# Minibinder variants against a DUF4224 domain-containing protein

The target is a DUF4224 domain-containing protein from Pseudomonadota.

Target sequence: MALQSETLTSEELTVITGGSRRKDQVDWLKSNHWIYHTTRAGDPVVGRLYARLKLSGINPGKLAGSGGWDMDLEKVR

Starting binder sequence: SNESPEDIEGSLELHLAELGVVRSVVIALKAQGKKEALAQLRADFREFGARIRARLDATPGFEKLKARIRAAIDEVQAMLDSQ

The two are predicted to dock like this:
Amino acid sequence: MALQSETLTSEELTVITGGSRRKDQVDWLKSNHWIYHTTRAGDPVVGRLYARLKLSGINPGKLAGSGGWDMDLEKVR
Amino acid sequence: SNESPEDIEGSLELHLAELGVVRSVVIALKAQGKKEALAQLRADFREFGARIRARLDATPGFEKLKARIRAAIDEVQAMLDSQ
Repeated sequence: MALQSETLTSEELTVITGGSRRKDQVDWLKSNHWIYHTTRAGDPVVGRLYARLKLSGINPGKLAGSGGWDMDLEKVR
Repeated sequence: SNESPEDIEGSLELHLAELGVVRSVVIALKAQGKKEALAQLRADFREFGARIRARLDATPGFEKLKARIRAAIDEVQAMLDSQ
């Protein structure tokens, strides 16, 4: 069991987004409302722990009920 | 990220945003009594927090942002370690 970095590899992003080109990966992340950062070179950066939680179907708004949580995710983009 | 101040700052801001999401997940899992998921998240978060701290220690500059990130890590860890 190898230690993993805190952000996803390009190979992992290809699997998740279905695209190998940076622009296609970023477009997918944006369209699917993921939290990500884009480097100056155009590379998407996604947190590994966040991705694991997102892919497991955990949704803080749903878990907290209808009176829920107010998070401004758009500022991270 | 490799040397650009903008890339470093963006990466650190991403960590802070990610910590906010984890905090909210901890709150939600506790509210629903999801003990096994909390135990797994606690283990994952210990590794995540250690890697982020090591990066902060190795990164010159950005002292205010790094302090916010360290405080956020401490807060989430305390929530996971509490009843």

Every structure and binding outcome here is a prediction from a modelled interface, not a measurement.

## Around target Leu49 and Gln4

Design 1 changes Phe48 to Ile in helix 2 of the binder, and predicted binding is weaker. The phenylalanine ring rests against target Leu49. With the smaller, branched isoleucine, the binder cannot be placed reliably on the target, so there are no new contacts to compare. The starting design stays the best so far.

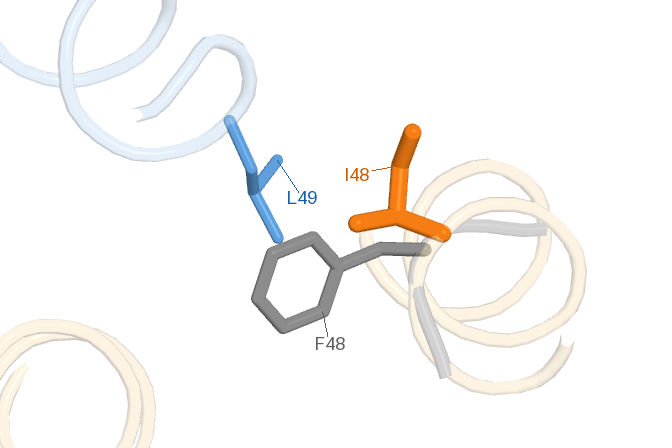
Binder Phe48 to Ile, overlaid on the earlier pose beside target Leu49, with the old side chain gray, the new one orange and the target blue. In every panel, a dashed line is a polar contact in that particular model; the text follows the consensus of the predictions, so the two can differ.

Design 2 edits Glu18 to Tyr in binder helix 1, and predicted affinity falls. The glutamate lies against target Gly47 and Tyr50 and hydrogen-bonds to the backbone of Leu49 and Tyr50, near the start of a target helix. A carboxylate suits the exposed amide groups typical of such a site, and tyrosine probably cannot stand in for it. The variant has no dependable binding mode, and Glu18 stays.

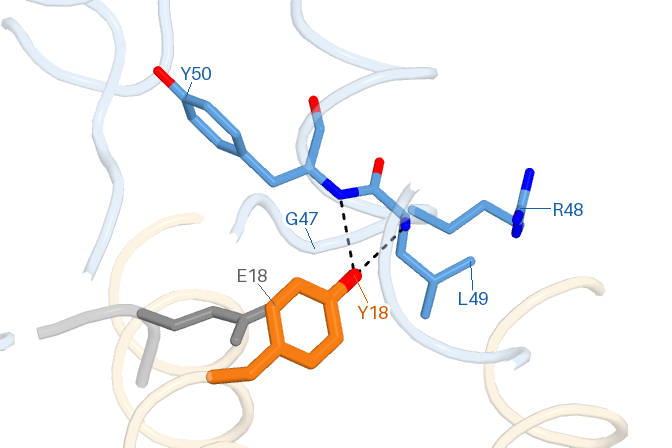
Binder Glu18 to Tyr, with target Gly47, Arg48, Leu49 and Tyr50.

In design 3, Arg51 to Leu in binder helix 2, the modelled interface improves. Arginine touches target Gln4 and hydrogen-bonds to its backbone. Leucine gives up that bond but lies along target Gln4, Ser5 and Glu6, suggesting that a compact side chain fits this loop more closely. Elsewhere, binder Ser4 gains a hydrogen bond to target Arg40, while binder Glu18 loses its bond to Leu49. Leu51 is carried forward.

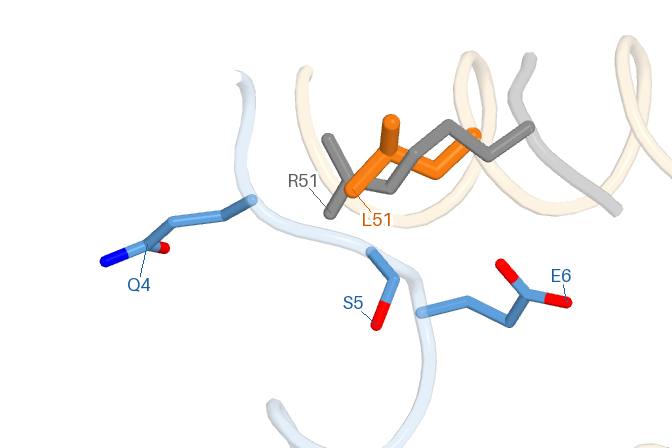
Binder Arg51 to Leu, with target Gln4, Ser5 and Glu6.

Design 4 combines Glu18 to Ser, Val25 to Met and Phe48 to Met, and is a far poorer predicted binder. Beforehand, binder Glu18 bonds to the backbone of target Gly47, Val25 meets target Ile58 and Pro60, and Phe48 meets target Glu6 and Leu49. Afterwards no convincing complex emerges. Losing the carboxylate is a plausible cause, but the three effects cannot be separated. None of the edits is kept.

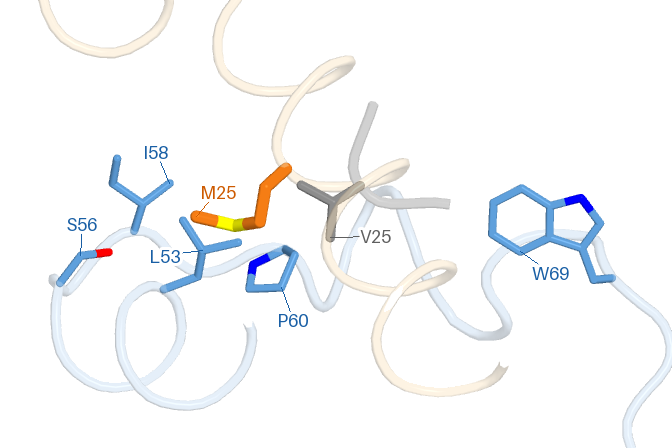
Binder Val25 to Met, with target Leu53, Ser56, Ile58, Pro60 and Trp69.

Design 5 makes the Phe48 to Ile edit with Leu51 in place, and predicted affinity rises. Where the ring touches target Glu6 and Leu49, isoleucine sits against Arg48, Leu49 and Arg52 on the target helix. Binder Glu47 also gains a salt bridge to Arg52, although binder Ser4 loses its hydrogen bond. Only position 51 distinguishes this design from design 1, so the value of Ile48 appears to depend on that neighbour, one helical turn away. Ile48 is kept.

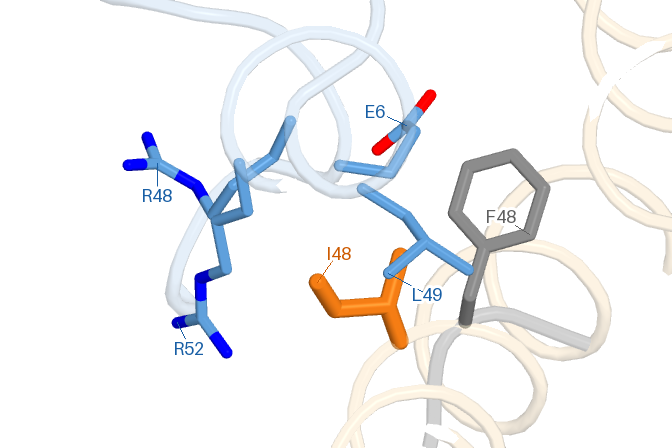
Binder Phe48 to Ile, with target Glu6, Arg48, Leu49 and Arg52.

## Binder helix 2 and the target's C-terminal end

Design 6, Phe45 to His in binder helix 2, is a better predicted binder. Both rings touch target Leu49, so the local contact does not explain the gain. Farther off, binder Gln32 and Lys34 now reach target Leu73, with Lys34 bonding to its backbone, while binder Ala28 and Leu41 each give up a contact. The smaller, more polar ring may let the helices settle differently. His45 joins the best design so far.

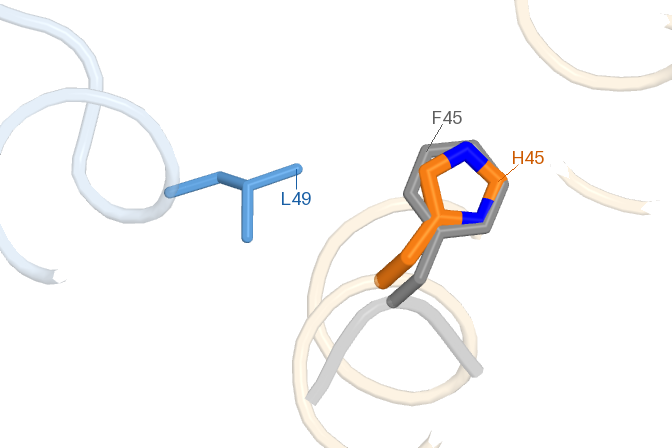
Binder Phe45 to His, beside target Leu49.

Design 7 shortens Glu36 to Asp in the same helix, and predicted binding is essentially unchanged. Either acid forms a salt bridge with target Arg77, and the hydrogen bond between the two backbones persists. That pairing seems to tolerate a shorter reach, though binder Lys34 and Leu29 lose some packing elsewhere. Glu36 stays.

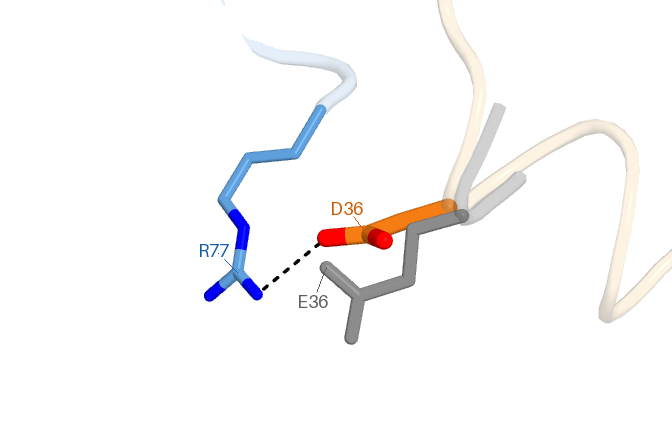
Binder Glu36 to Asp, beside target Arg77.

## The target strands and Arg40

With design 8, Ser11 to Val in binder helix 1, predicted binding is stronger. Serine only grazes target His37, whereas valine rests against Val45 on a target strand. Covering this nonpolar side chain with another is a likely source of the gain. Binder Ala28 also regains a contact with target Leu63. Val11 is carried forward.

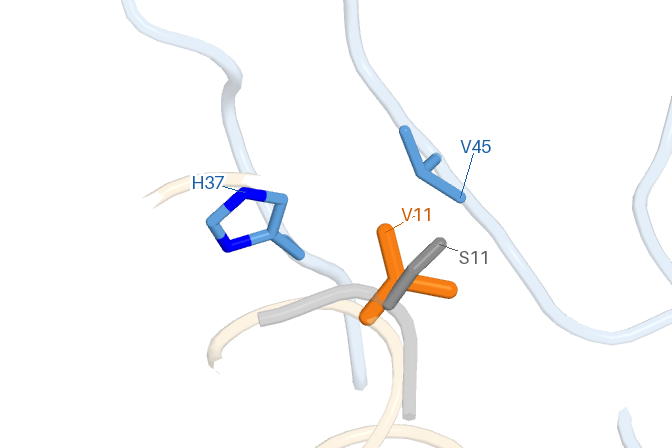
Binder Ser11 to Val, with target His37 and Val45.

Design 9 changes the binder's Glu6 to Gln, early in helix 1, and predicted affinity holds steady. Both side chains only brush target His37 and Arg40. An acid near an arginine might look useful, but this one seems too loosely engaged for its charge to matter. The edit is dropped.

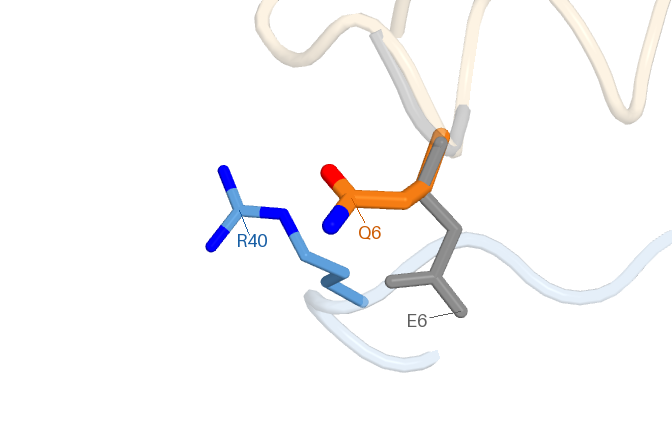
Binder Glu6 to Gln, beside target Arg40.

## Along the target helix to Ile58

Design 10 brings together Ile8 to Ala and Val25 to Asp in binder helix 1 with Ala50 to Pro in helix 2, and the modelled interface improves. Positions 8 and 50 make no lasting contact with the target before or after. Val25 touches target Leu53, Ile58 and Pro60, of which Asp25 retains only Leu53.

The binder also shifts. Its His15 gains a hydrogen bond to target Glu6, its Glu18 trades the backbone bond to target Gly47 for bonds to Arg48 and Leu49, and its Val11 leaves target Val45. Proline in a helix and an acid beside a nonpolar patch are usually costly, so the benefit may come from this new seating. No single edit can take the credit, and all three are kept.

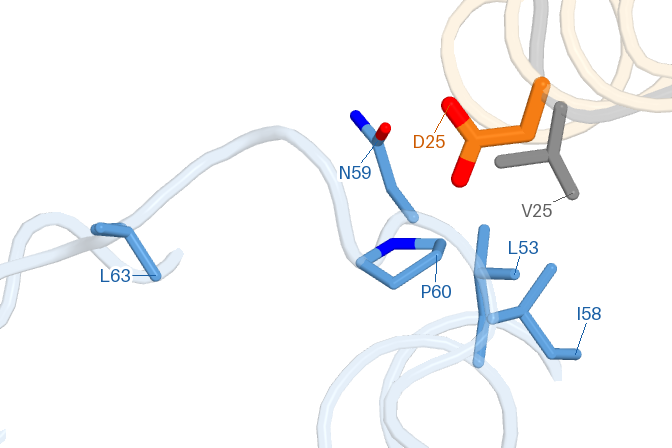
Binder Val25 to Asp, with target Leu53, Ile58, Asn59, Pro60 and Leu63.

Design 11 takes binder Asp25 to Ala and is a comparable predicted binder. Alanine touches target Leu53 as aspartate does, which suggests that the charge contributes little here. Binder Val21 picks up target Pro60, and Glu18 swaps its bonds to the target backbone at Arg48 and Leu49 for one at Gly47. Asp25 remains in the best design so far.

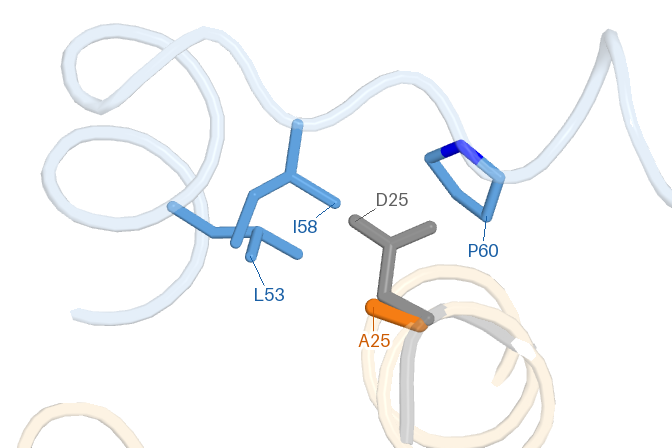
Binder Asp25 to Ala near target Leu53, Ile58 and Pro60, with the old binder overlaid on the new pose.

In design 12, Glu18 to Phe in binder helix 1, predicted affinity falls sharply. The ring still touches target Gly47, Leu49 and Tyr50, but cannot make glutamate's hydrogen bonds to the backbone of Arg48, Leu49 and Tyr50. The binder moves, losing the bond from its His15 to target Glu6 and the contact from its Val21 to target Tyr50. Filling the space appears to be no substitute for satisfying the backbone. The edit is discarded.

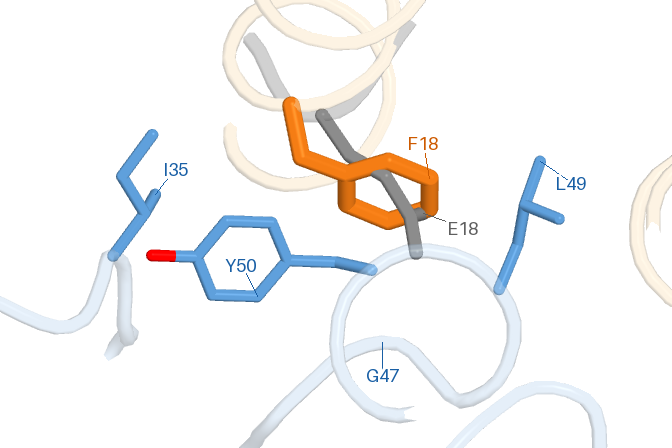
Binder Glu18 to Phe near target Ile35, Gly47, Leu49 and Tyr50, with the old binder overlaid on the new pose.

Design 13, Leu29 to Ile late in binder helix 1, leaves predicted binding about level. Both isomers offer a similar nonpolar surface to target Ile58. The hydrogen bond between binder His15 and target Glu6 disappears at no evident cost. Leu29 is retained.

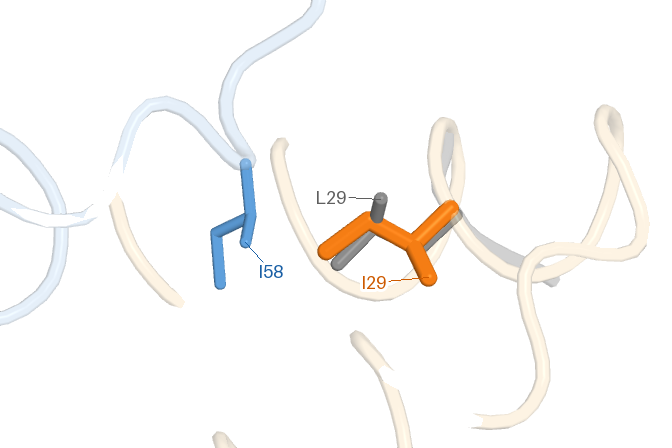
Binder Leu29 to Ile, beside target Ile58.

Design 14 applies Glu18 to Tyr to the best design so far, and the modelled interface deteriorates severely. Glutamate bonds to the backbone of target Arg48, Leu49 and Tyr50, while the tyrosine variant has no trustworthy placement. A hydroxyl on a bulky ring presumably matches neither the charge nor the geometry of the carboxylate, in this background or the starting one. Glu18 stays.

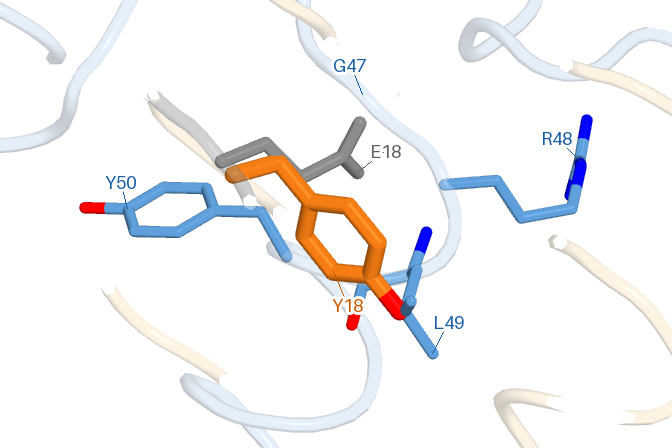
Binder Glu18 to Tyr, overlaid on the earlier pose with target Gly47, Arg48, Leu49 and Tyr50.

Design 15 edits Asp44 to Ser in binder helix 2, with little effect on predicted affinity. Aspartate lies against target Arg52 and forms a salt bridge with it, and serine offers a hydrogen bond instead. A neutral polar partner may suffice because binder Glu47 also pairs with that arginine. The edit is not carried forward.

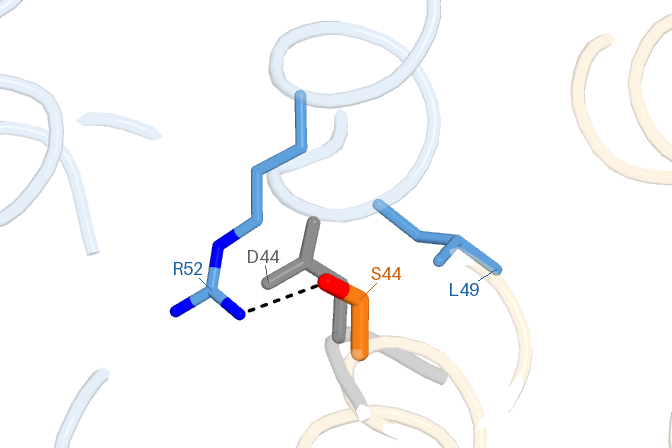
Binder Asp44 to Ser, with target Leu49 and Arg52.

Design 16 trims Val22 to Ala in binder helix 1 and is expected neither to help nor to hurt. Valine leans on target Leu49, while alanine scarcely reaches Leu49 or Leu53. The adjacent binder Val21 gains a contact with Leu53, which may offset the missing methyl groups. Val22 stays.

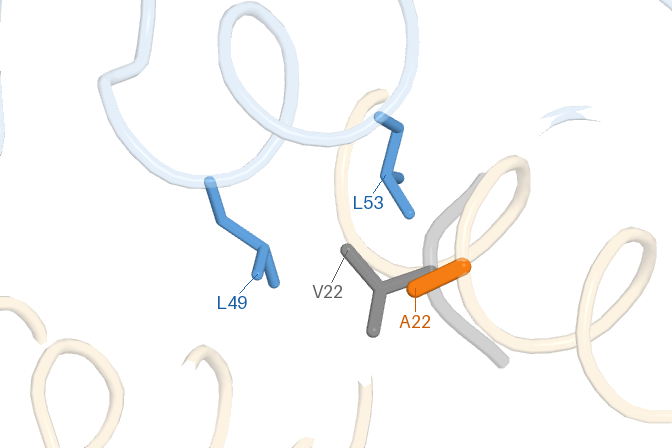
Binder Val22 to Ala, with target Leu49 and Leu53.

## Around target His37 and Leu49

Design 17 changes Leu14 to Ser in binder helix 1, and predicted binding is much the same. Leucine spreads across target Ile35, Tyr36, His37, Val45 and Val46, a patch that serine only skims. Neighbours may compensate, since binder Val11 now meets target His37 and Val45, and binder Ala17 meets Ile35. A residue with extensive contacts need not be indispensable. Leu14 is retained.

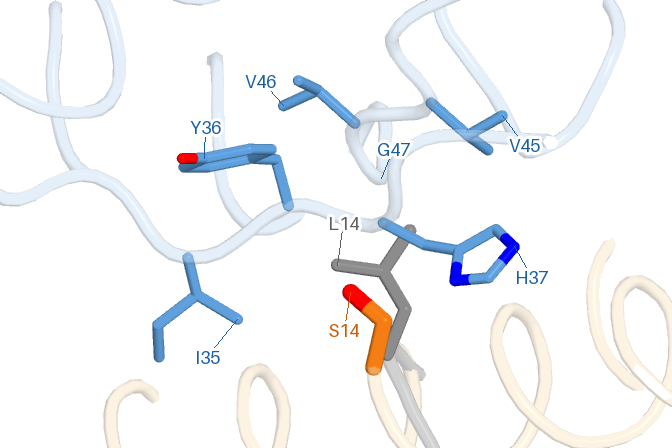
Binder Leu14 to Ser, with target Ile35, Tyr36, His37, Val45, Val46 and Gly47.

For design 18, His45 to Val in binder helix 2, predicted affinity hardly moves. Histidine by now makes only glancing contact with target Leu49, and valine sits against it more fully. Any benefit may be cancelled elsewhere, as binder Asp7 loses its packing against target Arg40 and binder Glu18 its bond to Arg48. His45 stays.

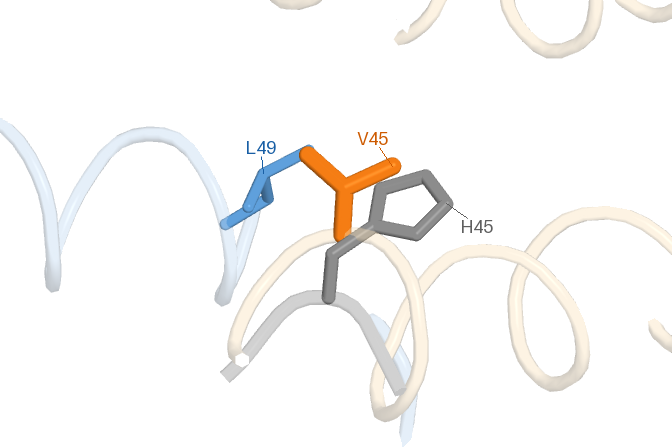
Binder His45 to Val, beside target Leu49.

Design 19 combines Glu6 to Arg, Asp7 to Phe and Leu14 to Gly in binder helix 1, and predicted binding is far weaker. Binder Glu6 is only in light contact with the target, and Arg6 finds no stable partner. Asp7 touches target Thr39 and Arg40 and hydrogen-bonds to His37 and the Arg40 backbone, whereas Phe7 keeps only the Thr39 contact. Gly14 leaves just a faint touch on target Ile35 from leucine's broad patch, and the binder shifts.

Lost hydrogen bonds, a new positive charge near target Arg40 and a helix-loosening glycine could all contribute, but their shares are unknown. None of the edits is kept.

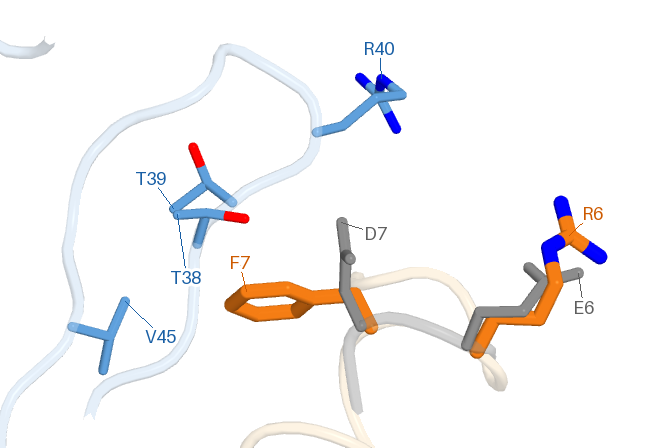
Binder Asp7 to Phe and Glu6 to Arg near target Thr38, Thr39, Arg40 and Val45, with the old binder overlaid on the new pose.

## The whole interface

The best design overall is design 10, a far better predicted binder than the start, with a confidently modelled interface. It carries Ile8 to Ala, Ser11 to Val, Val25 to Asp, Phe45 to His, Phe48 to Ile, Ala50 to Pro and Arg51 to Leu.

Final binder sequence: SNESPEDAEGVLELHLAELGVVRSDVIALKAQGKKEALAQLRADHREIGPLIRARLDATPGFEKLKARIRAAIDEVQAMLDSQ

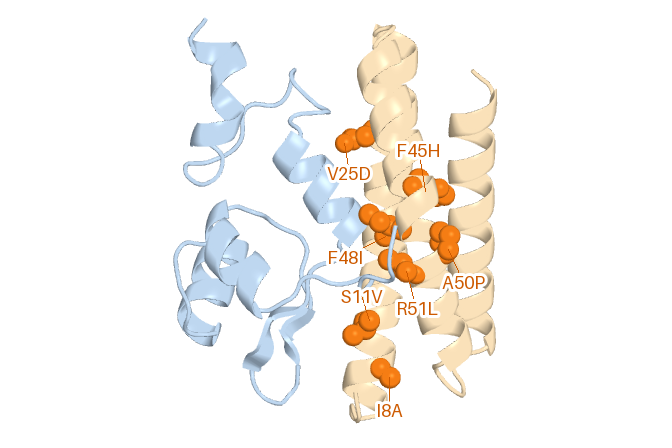
The final complex, with the target pale blue, the binder pale orange and the side chains that differ from the start as orange spheres.

The predictions most clearly favor glutamate at binder position 18, where it accepts backbone hydrogen bonds at the start of the target helix. Exactly which bonds it makes can vary without much effect. On binder helix 2, they favor leucine at 51 against the target's Gln4 to Glu6 loop and, once that leucine is present, isoleucine at 48 against target Arg48, Leu49 and Arg52. Histidine is preferred to phenylalanine at 45, where valine does about as well. Binder Asp44 and Glu47 pair with target Arg52, with serine an adequate substitute at 44. Binder Arg55 pairs with target Glu6, although no edit tests it.

On binder helix 1, the predictions favor valine over serine at 11. Asp7 supplies hydrogen bonds to target His37 and Arg40, and Leu14 covers the patch around target Ile35 and Val45. There is room for variation in single edits: glutamine at 6, serine at 14, alanine at 22 or 25, and isoleucine at 29 each leave predicted affinity about the same.

The changes to avoid, according to the predictions, are an aromatic ring at 18, isoleucine at 48 while 51 is still arginine, serine at 18 together with methionines at 25 and 48, and the combination of arginine at 6, phenylalanine at 7 and glycine at 14.